Side-chain changes in a nanobody designed against a bacterial MmcQ-like protein

Target sequence: MDFQQLRRYCLAKPGAIEDFPFGDDTHVIKVGGKMFALLTEKEQIPHISLKGEPEFSELLRAQYDAVKPGYHLNKRHWNTAEMDGSLPEEEVKGWIDLSYQLVVKGLKKAVRDELLM

Starting nanobody: QVQLQESGGGLVQAGGSLRLSCTASGRTSSIFVMGWFRQAPGKDREFVAAIYILLGITDNAGSVKGRFTISRDNAKNTVYLQMNSLKPEDTAVYYCAARLLVGDAASGRSLYWGQGTQVTVSS

Structure prediction before any mutation:
Amino acid sequence: MDFQQLRRYCLAKPGAIEDFPFGDDTHVIKVGGKMFALLTEKEQIPHISLKGEPEFSELLRAQYDAVKPGYHLNKRHWNTAEMDGSLPEEEVKGWIDLSYQLVVKGLKKAVRDELLM
Amino acid sequence: QVQLQESGGGLVQAGGSLRLSCTASGRTSSIFVMGWFRQAPGKDREFVAAIYILLGITDNAGSVKGRFTISRDNAKNTVYLQMNSLKPEDTAVYYCAARLLVGDAASGRSLYWGQGTQVTVSS
């Protein structure tokens, strides 16, 4: 997946919005005011940071060289995937979906229930 | 496409109970959340309850807390609304809704509604 494909997939999630709290080059994708994806591009290689359960995040880092602990993020919950062509596209989509769901689980009920509207 | 079919509505006396069902069919694998809304004559549609399929969590509106319980049958793509201690003010058309995590490929549509089922609570 290229940068725009990743960005579109993230923004297609219910209630997803894009924000730039760290400047124009860092795309923060939020649901209910909370980040579930962070997208950057270094030398035309996309990087996506995603939230996960700690055990699952550890398994991904062990399985894929392109997956590292989230830089400047809570390393127990955040991984950064380098989209260098080595990662299966359908698995990355699944990781985005899991990150989104984990963030939604932590939202206040009133905010979360707006996603059905 | 997803289609939602409600059932279980009817007439019941105050203090009674009803169980509503909503069965989803079609491309149901992306369903993220299912829930119930209701609309009384002359009023806006209001949230009643939701169940987040993969998260295993439920939410209820304050007005029905402790009286209504949402649940699901994993095998049947069906959610239930158990409605206990019914009051005349619970009289409404009850609508099932579903939101997909991945929208329909052709249209991008992710929100689906049932046709509604009437619940009438007599005093």
């Amino acid at each position: 997946m290229d940068f725009q494909q990743l960005r579109r997939y993230c923004l297609a999630k219910p209630g997803a919005i894009e924000d730039f709290p760290f400047g124009d080059d860092t795309h923060v994708i939020k649901v209910g005011g909370k980040m579930f994806a962070l997208l950057t591009e270094k030398e035309q290689i996309p990087h996506i940071s995603l939230k996960g359960e700690p055990e699952f995040s550890e398994l991904l880092r062990a399985q894929y060289d392109a997956v590292k602990p989230g830089y400047h993020l809570n390393k127990r919950h955040w991984n950064t995937a380098e989209m260098d062509g080595s990662l299966p596209e359908e698995e990355v989509k699944g990781w985005i979906d899991l990150s989104y769901q984990l963030v939604v689980k932590g939202l206040k009920k009133a905010v979360r229930d707006e996603l059905l509207m | 496409q997803v289609q939602l079919q409600e059932s279980g509505g009817g007439l019941v006396q105050a203090g009674g109970s009803l169980r509503l069902s909503c069965t989803a069919s079609g491309r149901t694998s992306s369903i993220f959340v299912m829930g119930w809304f209701r609309q009384a004559p002359g009023k806006d549609r209001e949230f009643v309850a939701a169940i987040y399929i993969l998260l295993g969590i439920t939410d209820n509106a304050g007005s029905v807390k402790g009286r209504f319980t949402i649940s699901r049958d994993n095998a049947k793509n069906t959610v239930y609304l158990q409605m206990n201690s019914l009051k005349p003010e619970d009289t409404a058309v009850y609508y099932c809704a579903a939101r997909l995590l991945v929208g329909d490929a052709a249209s991008g549509r992710s929100l689906y509604w049932g046709q509604g089922t009437q619940v009438t609570v007599s005093s």

The site is mostly helical, taking in the target's Tyr9, Ala12 and a stretch from Asp97 to Leu116, plus loop residues Lys13, Pro14 and Met117. All structures and outcomes here are computed, not measured.

Numbering is sequential along each chain, not an antibody scheme. Spelled-out residues belong to the nanobody and three-letter ones to the target. Each round modifies the template, meaning the best design so far.

1. Valine 33, against Leu116, goes to leucine; leucine 54, against Gln101, to asparagine; and leucine 101 to glycine. Leucine 101 packs on Lys13, Asp97, Tyr100 and Gln101, and its backbone hydrogen-bonds to Lys13. The predicted effect is strongly negative. No reliable pose emerges, plausibly because glycine removes a well-connected CDR3 side chain.

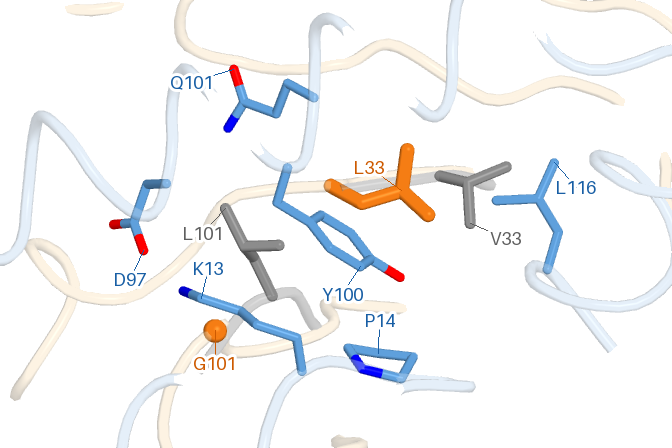
Leucine 101 to glycine and valine 33 to leucine near Lys13, Tyr100 and Leu116, with old side chains gray, new ones orange and target residues blue. These views use one predicted model apiece and draw its polar contacts as dashes; the description keeps to bonds found in a majority of the models.

2. Tyrosine 52, hydrogen-bonded to Arg112 and Asp113, goes to glutamine, as does leucine 55, which lies on Gln101 and Lys105. Leucine 100, grazing Pro14, becomes isoleucine. This is predicted to be very damaging. The binding mode becomes uncertain, perhaps because two polar amides cover the helix poorly.

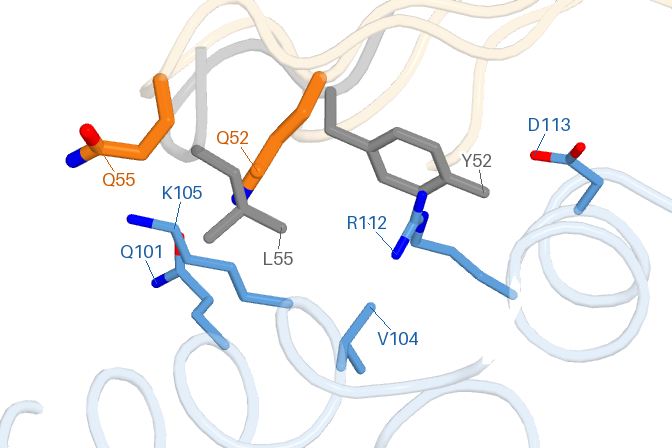
Tyrosine 52 and leucine 55 to glutamine, overlaid on the template pose near Lys105 and Arg112.

3. The changes are tyrosine 52 to phenylalanine, at Arg112 and Asp113, and glycine 103 to proline, where there is no steady contact. The pair is predicted to strengthen binding and becomes the template. Phenylalanine gives up the hydrogen bonds but packs on Val104 and Arg112, while proline meets Ala12. Leucine 55 also reaches Val104, though leucine 101 loses its backbone bond. Better nonpolar coverage or a stiffer CDR3 could be responsible.

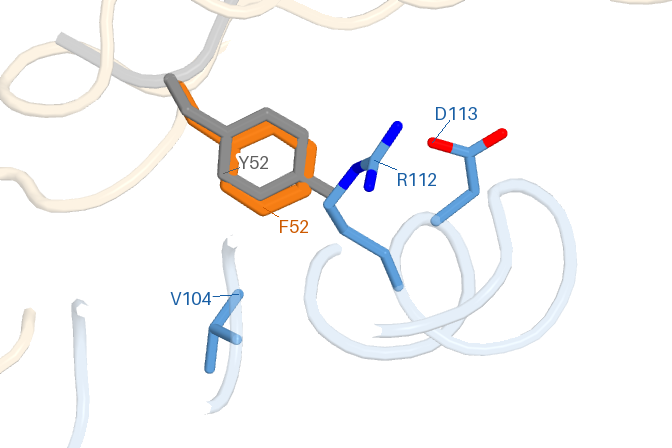
Tyrosine 52 to phenylalanine beside Val104, Arg112 and Asp113.

4. Phenylalanine 32, on Tyr100, Val104 and Leu115, goes to leucine; phenylalanine 52, on Val104 and Arg112, to tyrosine; and leucine 54, on Gln101, to lysine. The set is predicted to be neutral, so the template stays. Leucine 32 touches only Tyr100 and Gln101, tyrosine bonds to the Arg112 backbone, and lysine still meets Gln101. Gains and losses may cancel.

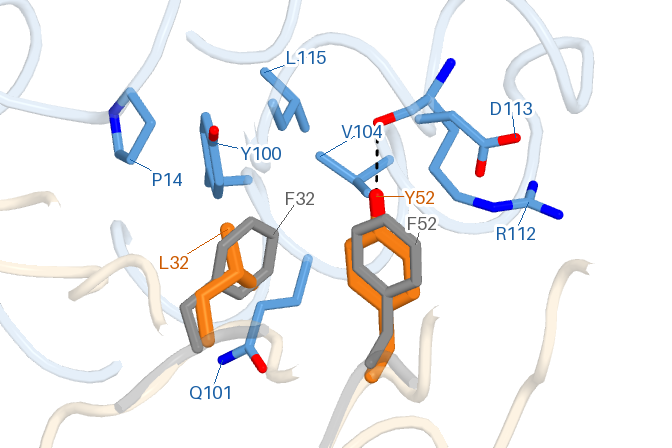
Phenylalanine 32 to leucine and phenylalanine 52 to tyrosine around Tyr100, Val104 and Arg112.

5. Aspartate 59, salt-bridged to Arg112 but close to the like-charged Asp113, goes to asparagine. Leucine 101, on Lys13, Asp97 and Tyr100, goes to phenylalanine. Binding is predicted to weaken sharply. With no dependable pose, the lost charge and the bulkier ring are both suspects.

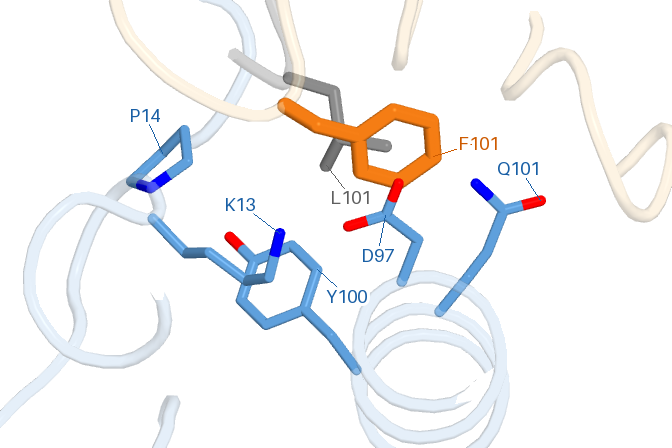
Leucine 101 to phenylalanine near Lys13, Asp97 and Tyr100.

6. Leucine 54, on Gln101, goes to glutamate. Arginine 99, on Pro14 and bonded to the Leu115 and Met117 backbones, goes to lysine, and leucine 111, skimming Leu116 and Met117, to glutamine. The predicted effect is positive, and all three carry forward. Glutamate keeps the Gln101 contact, lysine packs on Pro14 and Leu116, and glutamine hydrogen-bonds to the Leu116 backbone. Leucine 101 regains its Lys13 bond, and phenylalanine 32 reaches Pro14. An amide may suit the exposed end of the target's chain, though no change is tested alone.

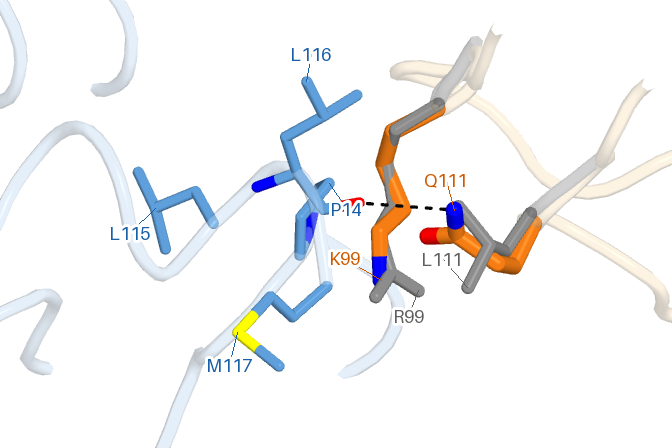
Arginine 99 to lysine and leucine 111 to glutamine by Pro14, Leu116 and Met117.

7. Aspartate 59, the partner of Arg112, goes to tyrosine, and alanine 98, just brushing Leu116, to isoleucine. Together they are predicted to be highly deleterious. The complex has no trustworthy pose. As in round 5, the acid is gone, hinting that the salt bridge matters.

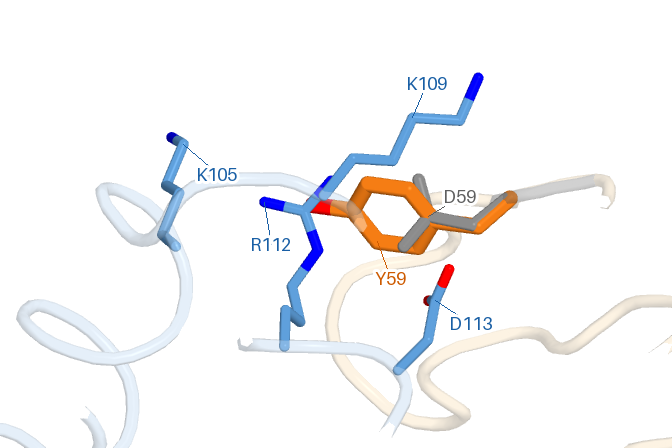
Aspartate 59 to tyrosine, overlaid on the template pose near Lys109, Arg112 and Asp113.

8. Glycine 35, at the edge of Leu116, goes to arginine, and glutamine 111, bonded to that residue's backbone, to proline. The predicted effect is heavily negative. Arginine takes over the backbone bond and proline makes no steady contact. Framework phenylalanine 37 loses Leu116 and Met117, suggesting that the long side chain displaces the target's tail.

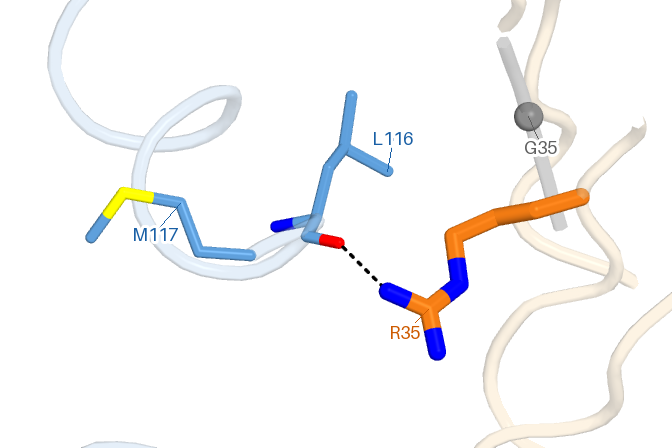
Glycine 35 to arginine next to Leu116 and Met117.

9. Alanine 98 and leucine 100, in marginal contact with Leu116 and Pro14 respectively, both go to valine. Leucine 101, nestled among Lys13, Asp97, Tyr100 and Gln101, goes to asparagine. This is predicted to weaken binding greatly, and no clear pose results. Glycine, phenylalanine and asparagine at 101 all accompany large losses, so leucine's size and nonpolar character may both count.

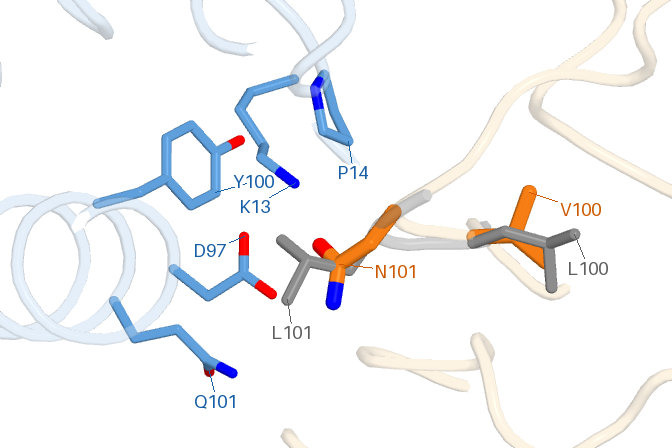
Leucine 101 to asparagine and leucine 100 to valine, overlaid on the template pose near Pro14 and Tyr100.

10. Phenylalanine 52, on Val104 and Arg112, goes to glutamate, and alanine 97, on Leu116, to leucine. The combination is predicted to be severely damaging. The model cannot place the nanobody reliably. Glutamate would cover Val104 poorly, and leucine could crowd Leu116.

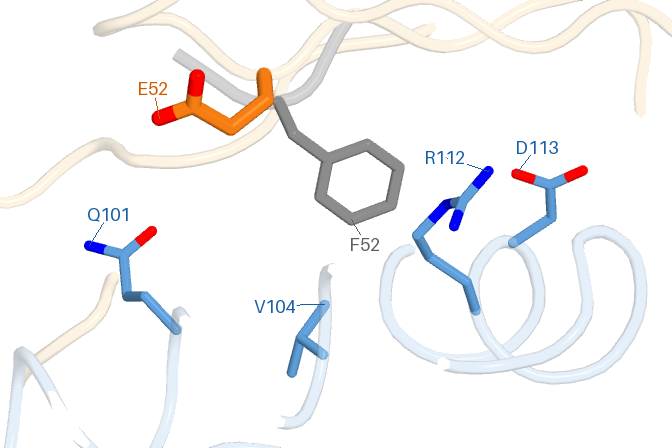
Phenylalanine 52 to glutamate, overlaid on the template pose near Val104 and Arg112.

11. Methionine 34, barely reaching Leu116, goes to tryptophan, and phenylalanine 52, on Val104 and Arg112, to leucine. A large weakening of binding is predicted, with the pose unresolved. Position 52 may need a flat ring, but 34 usually points into a nanobody's core, where tryptophan could disturb the fold.

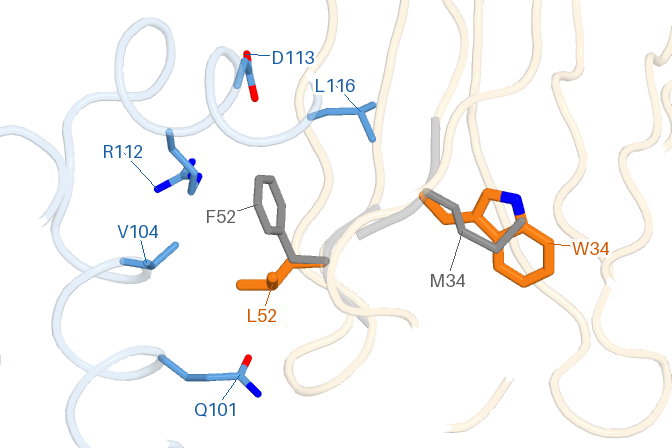
Phenylalanine 52 to leucine and methionine 34 to tryptophan, overlaid on the template pose near Val104, Arg112 and Leu116.

12. Isoleucine 57, on Lys105 and Arg112, goes to glutamate, and leucine 100, grazing Pro14, to tyrosine. The predicted effect is strongly negative. Glutamate forms a salt bridge with Arg112 but leaves Lys105, while tyrosine remains peripheral. Packing on these side chains' aliphatic stems may be worth more than another charge pair, or tyrosine may upset CDR3.

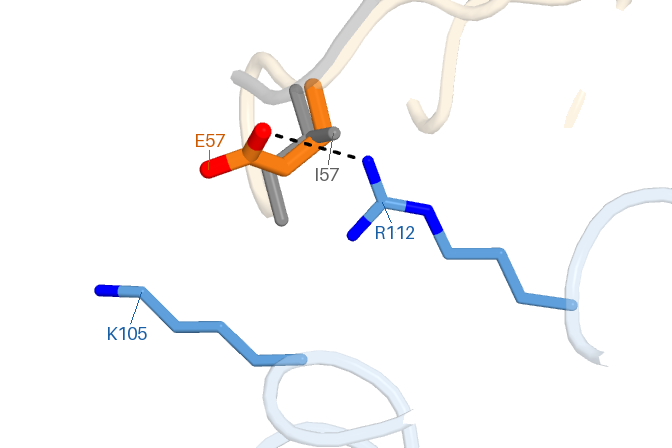
Isoleucine 57 to glutamate beside Lys105 and Arg112.

13. Phenylalanine 32, touching Pro14, Tyr100, Gln101, Val104 and Leu115, goes to lysine, and valine 33, on Leu116, to methionine. These changes are predicted to be very deleterious. No convincing pose remains, possibly because a charge lands in a largely nonpolar patch.

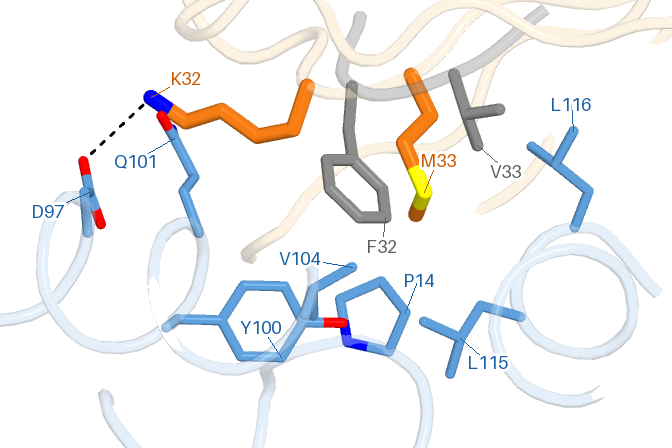
Phenylalanine 32 to lysine and valine 33 to methionine near Tyr100, Val104, Leu115 and Leu116.

14. Leucine 55, spanning Gln101, Val104 and Lys105, goes to threonine, and proline 103, on Ala12, to tyrosine. Predicted binding weakens considerably, and the pose is uncertain. Threonine may be too short for that span, and losing proline may loosen CDR3.

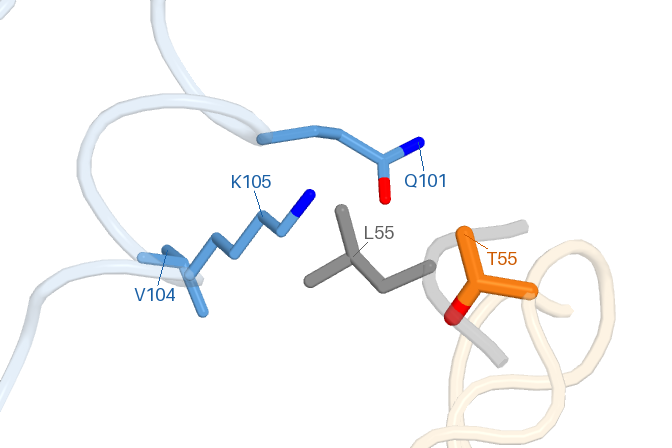
Leucine 55 to threonine, overlaid on the template pose near Gln101, Val104 and Lys105.

15. Phenylalanine 52 goes to tyrosine and leucine 55 to methionine. Both originals touch Val104, the first also Arg112 and the second Gln101 and Lys105. The predicted effect is negative. Tyrosine adds a bond to the Arg112 backbone, but methionine drops Val104, which may be the greater cost.

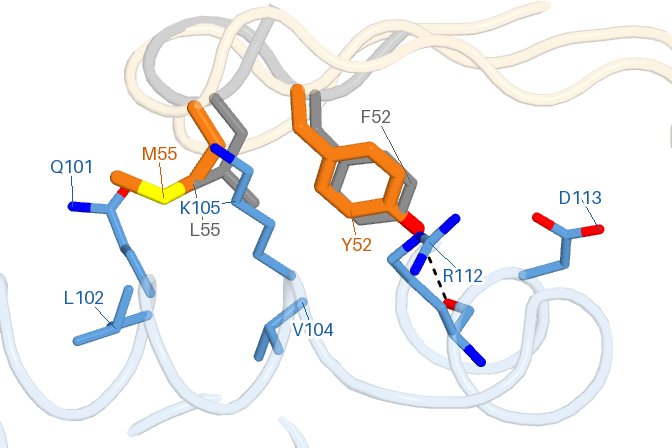
Leucine 55 to methionine and phenylalanine 52 to tyrosine around Val104, Lys105 and Arg112.

16. Alanine 50, lightly touching Asp113 and Leu116, goes to serine, and leucine 100, at the fringe of Pro14, to phenylalanine. The pair is predicted to be highly damaging. Both remain marginal, and leucine 101 loses its Lys13 bond. The contacts hardly explain so large a drop, though round 12 also puts a ring at 100.

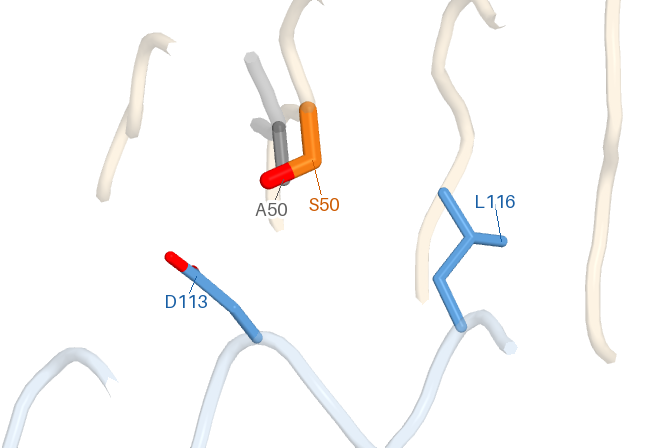
Alanine 50 to serine near Asp113 and Leu116.

17. Phenylalanine 52, on Val104 and Arg112, goes to tyrosine; glycine 56, with no steady contact, to aspartate; and lysine 99, on Pro14 and Leu116, to arginine. This is predicted to weaken binding. Tyrosine hydrogen-bonds to Arg112 and Asp113, and arginine to the Leu115 and Met117 backbones, while aspartate finds no partner. The extra bonds may not repay lost Leu116 packing or the loss of glycine's flexibility.

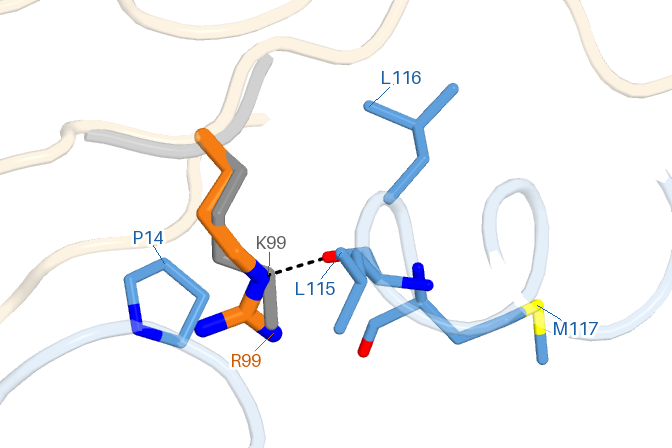
Lysine 99 to arginine by Pro14, Leu115, Leu116 and Met117.

The best design is the round 6 template, predicted to bind far better than the start, with a confidently modelled interface. It carries phenylalanine 52, glutamate 54, lysine 99, proline 103 and glutamine 111.

Final sequence: QVQLQESGGGLVQAGGSLRLSCTASGRTSSIFVMGWFRQAPGKDREFVAAIFIELGITDNAGSVKGRFTISRDNAKNTVYLQMNSLKPEDTAVYYCAAKLLVPDAASGRSQYWGQGTQVTVSS

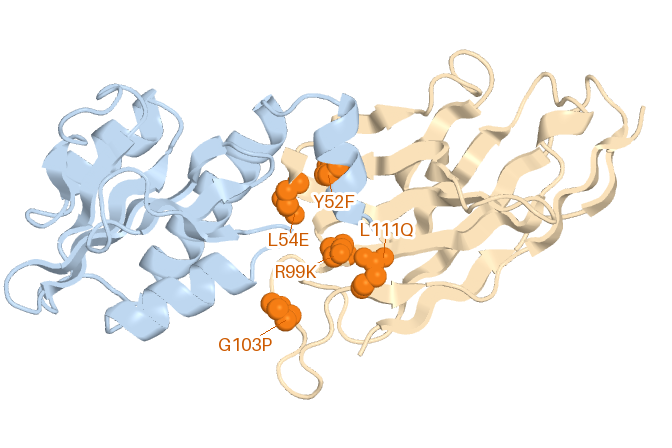
The final complex, target pale blue and nanobody pale orange, with side chains that differ from the start as orange spheres.

Because the changes come in groups, preferences at single positions are inferences. The predictions favor nonpolar coverage of the helix around Val104: a large hydrophobic residue at 32, a ring at 52 (preferably phenylalanine), leucine at 55 and isoleucine at 57. They also favor leucine 101 between Lys13 and Tyr100, proline 103 on Ala12, and an acid at 59 facing Arg112. Around Leu116, the favored arrangement is small residues at 33, 35 and 97, framework phenylalanine 37, lysine 99 and glutamine 111 bonding to the backbone. Position 54 appears to accept either charge.

On the same predictions, avoid crowding Leu116, putting polar side chains at the main hydrophobic anchors, or placing rings at 100. An added hydrogen bond or salt bridge is not expected to make up for lost packing.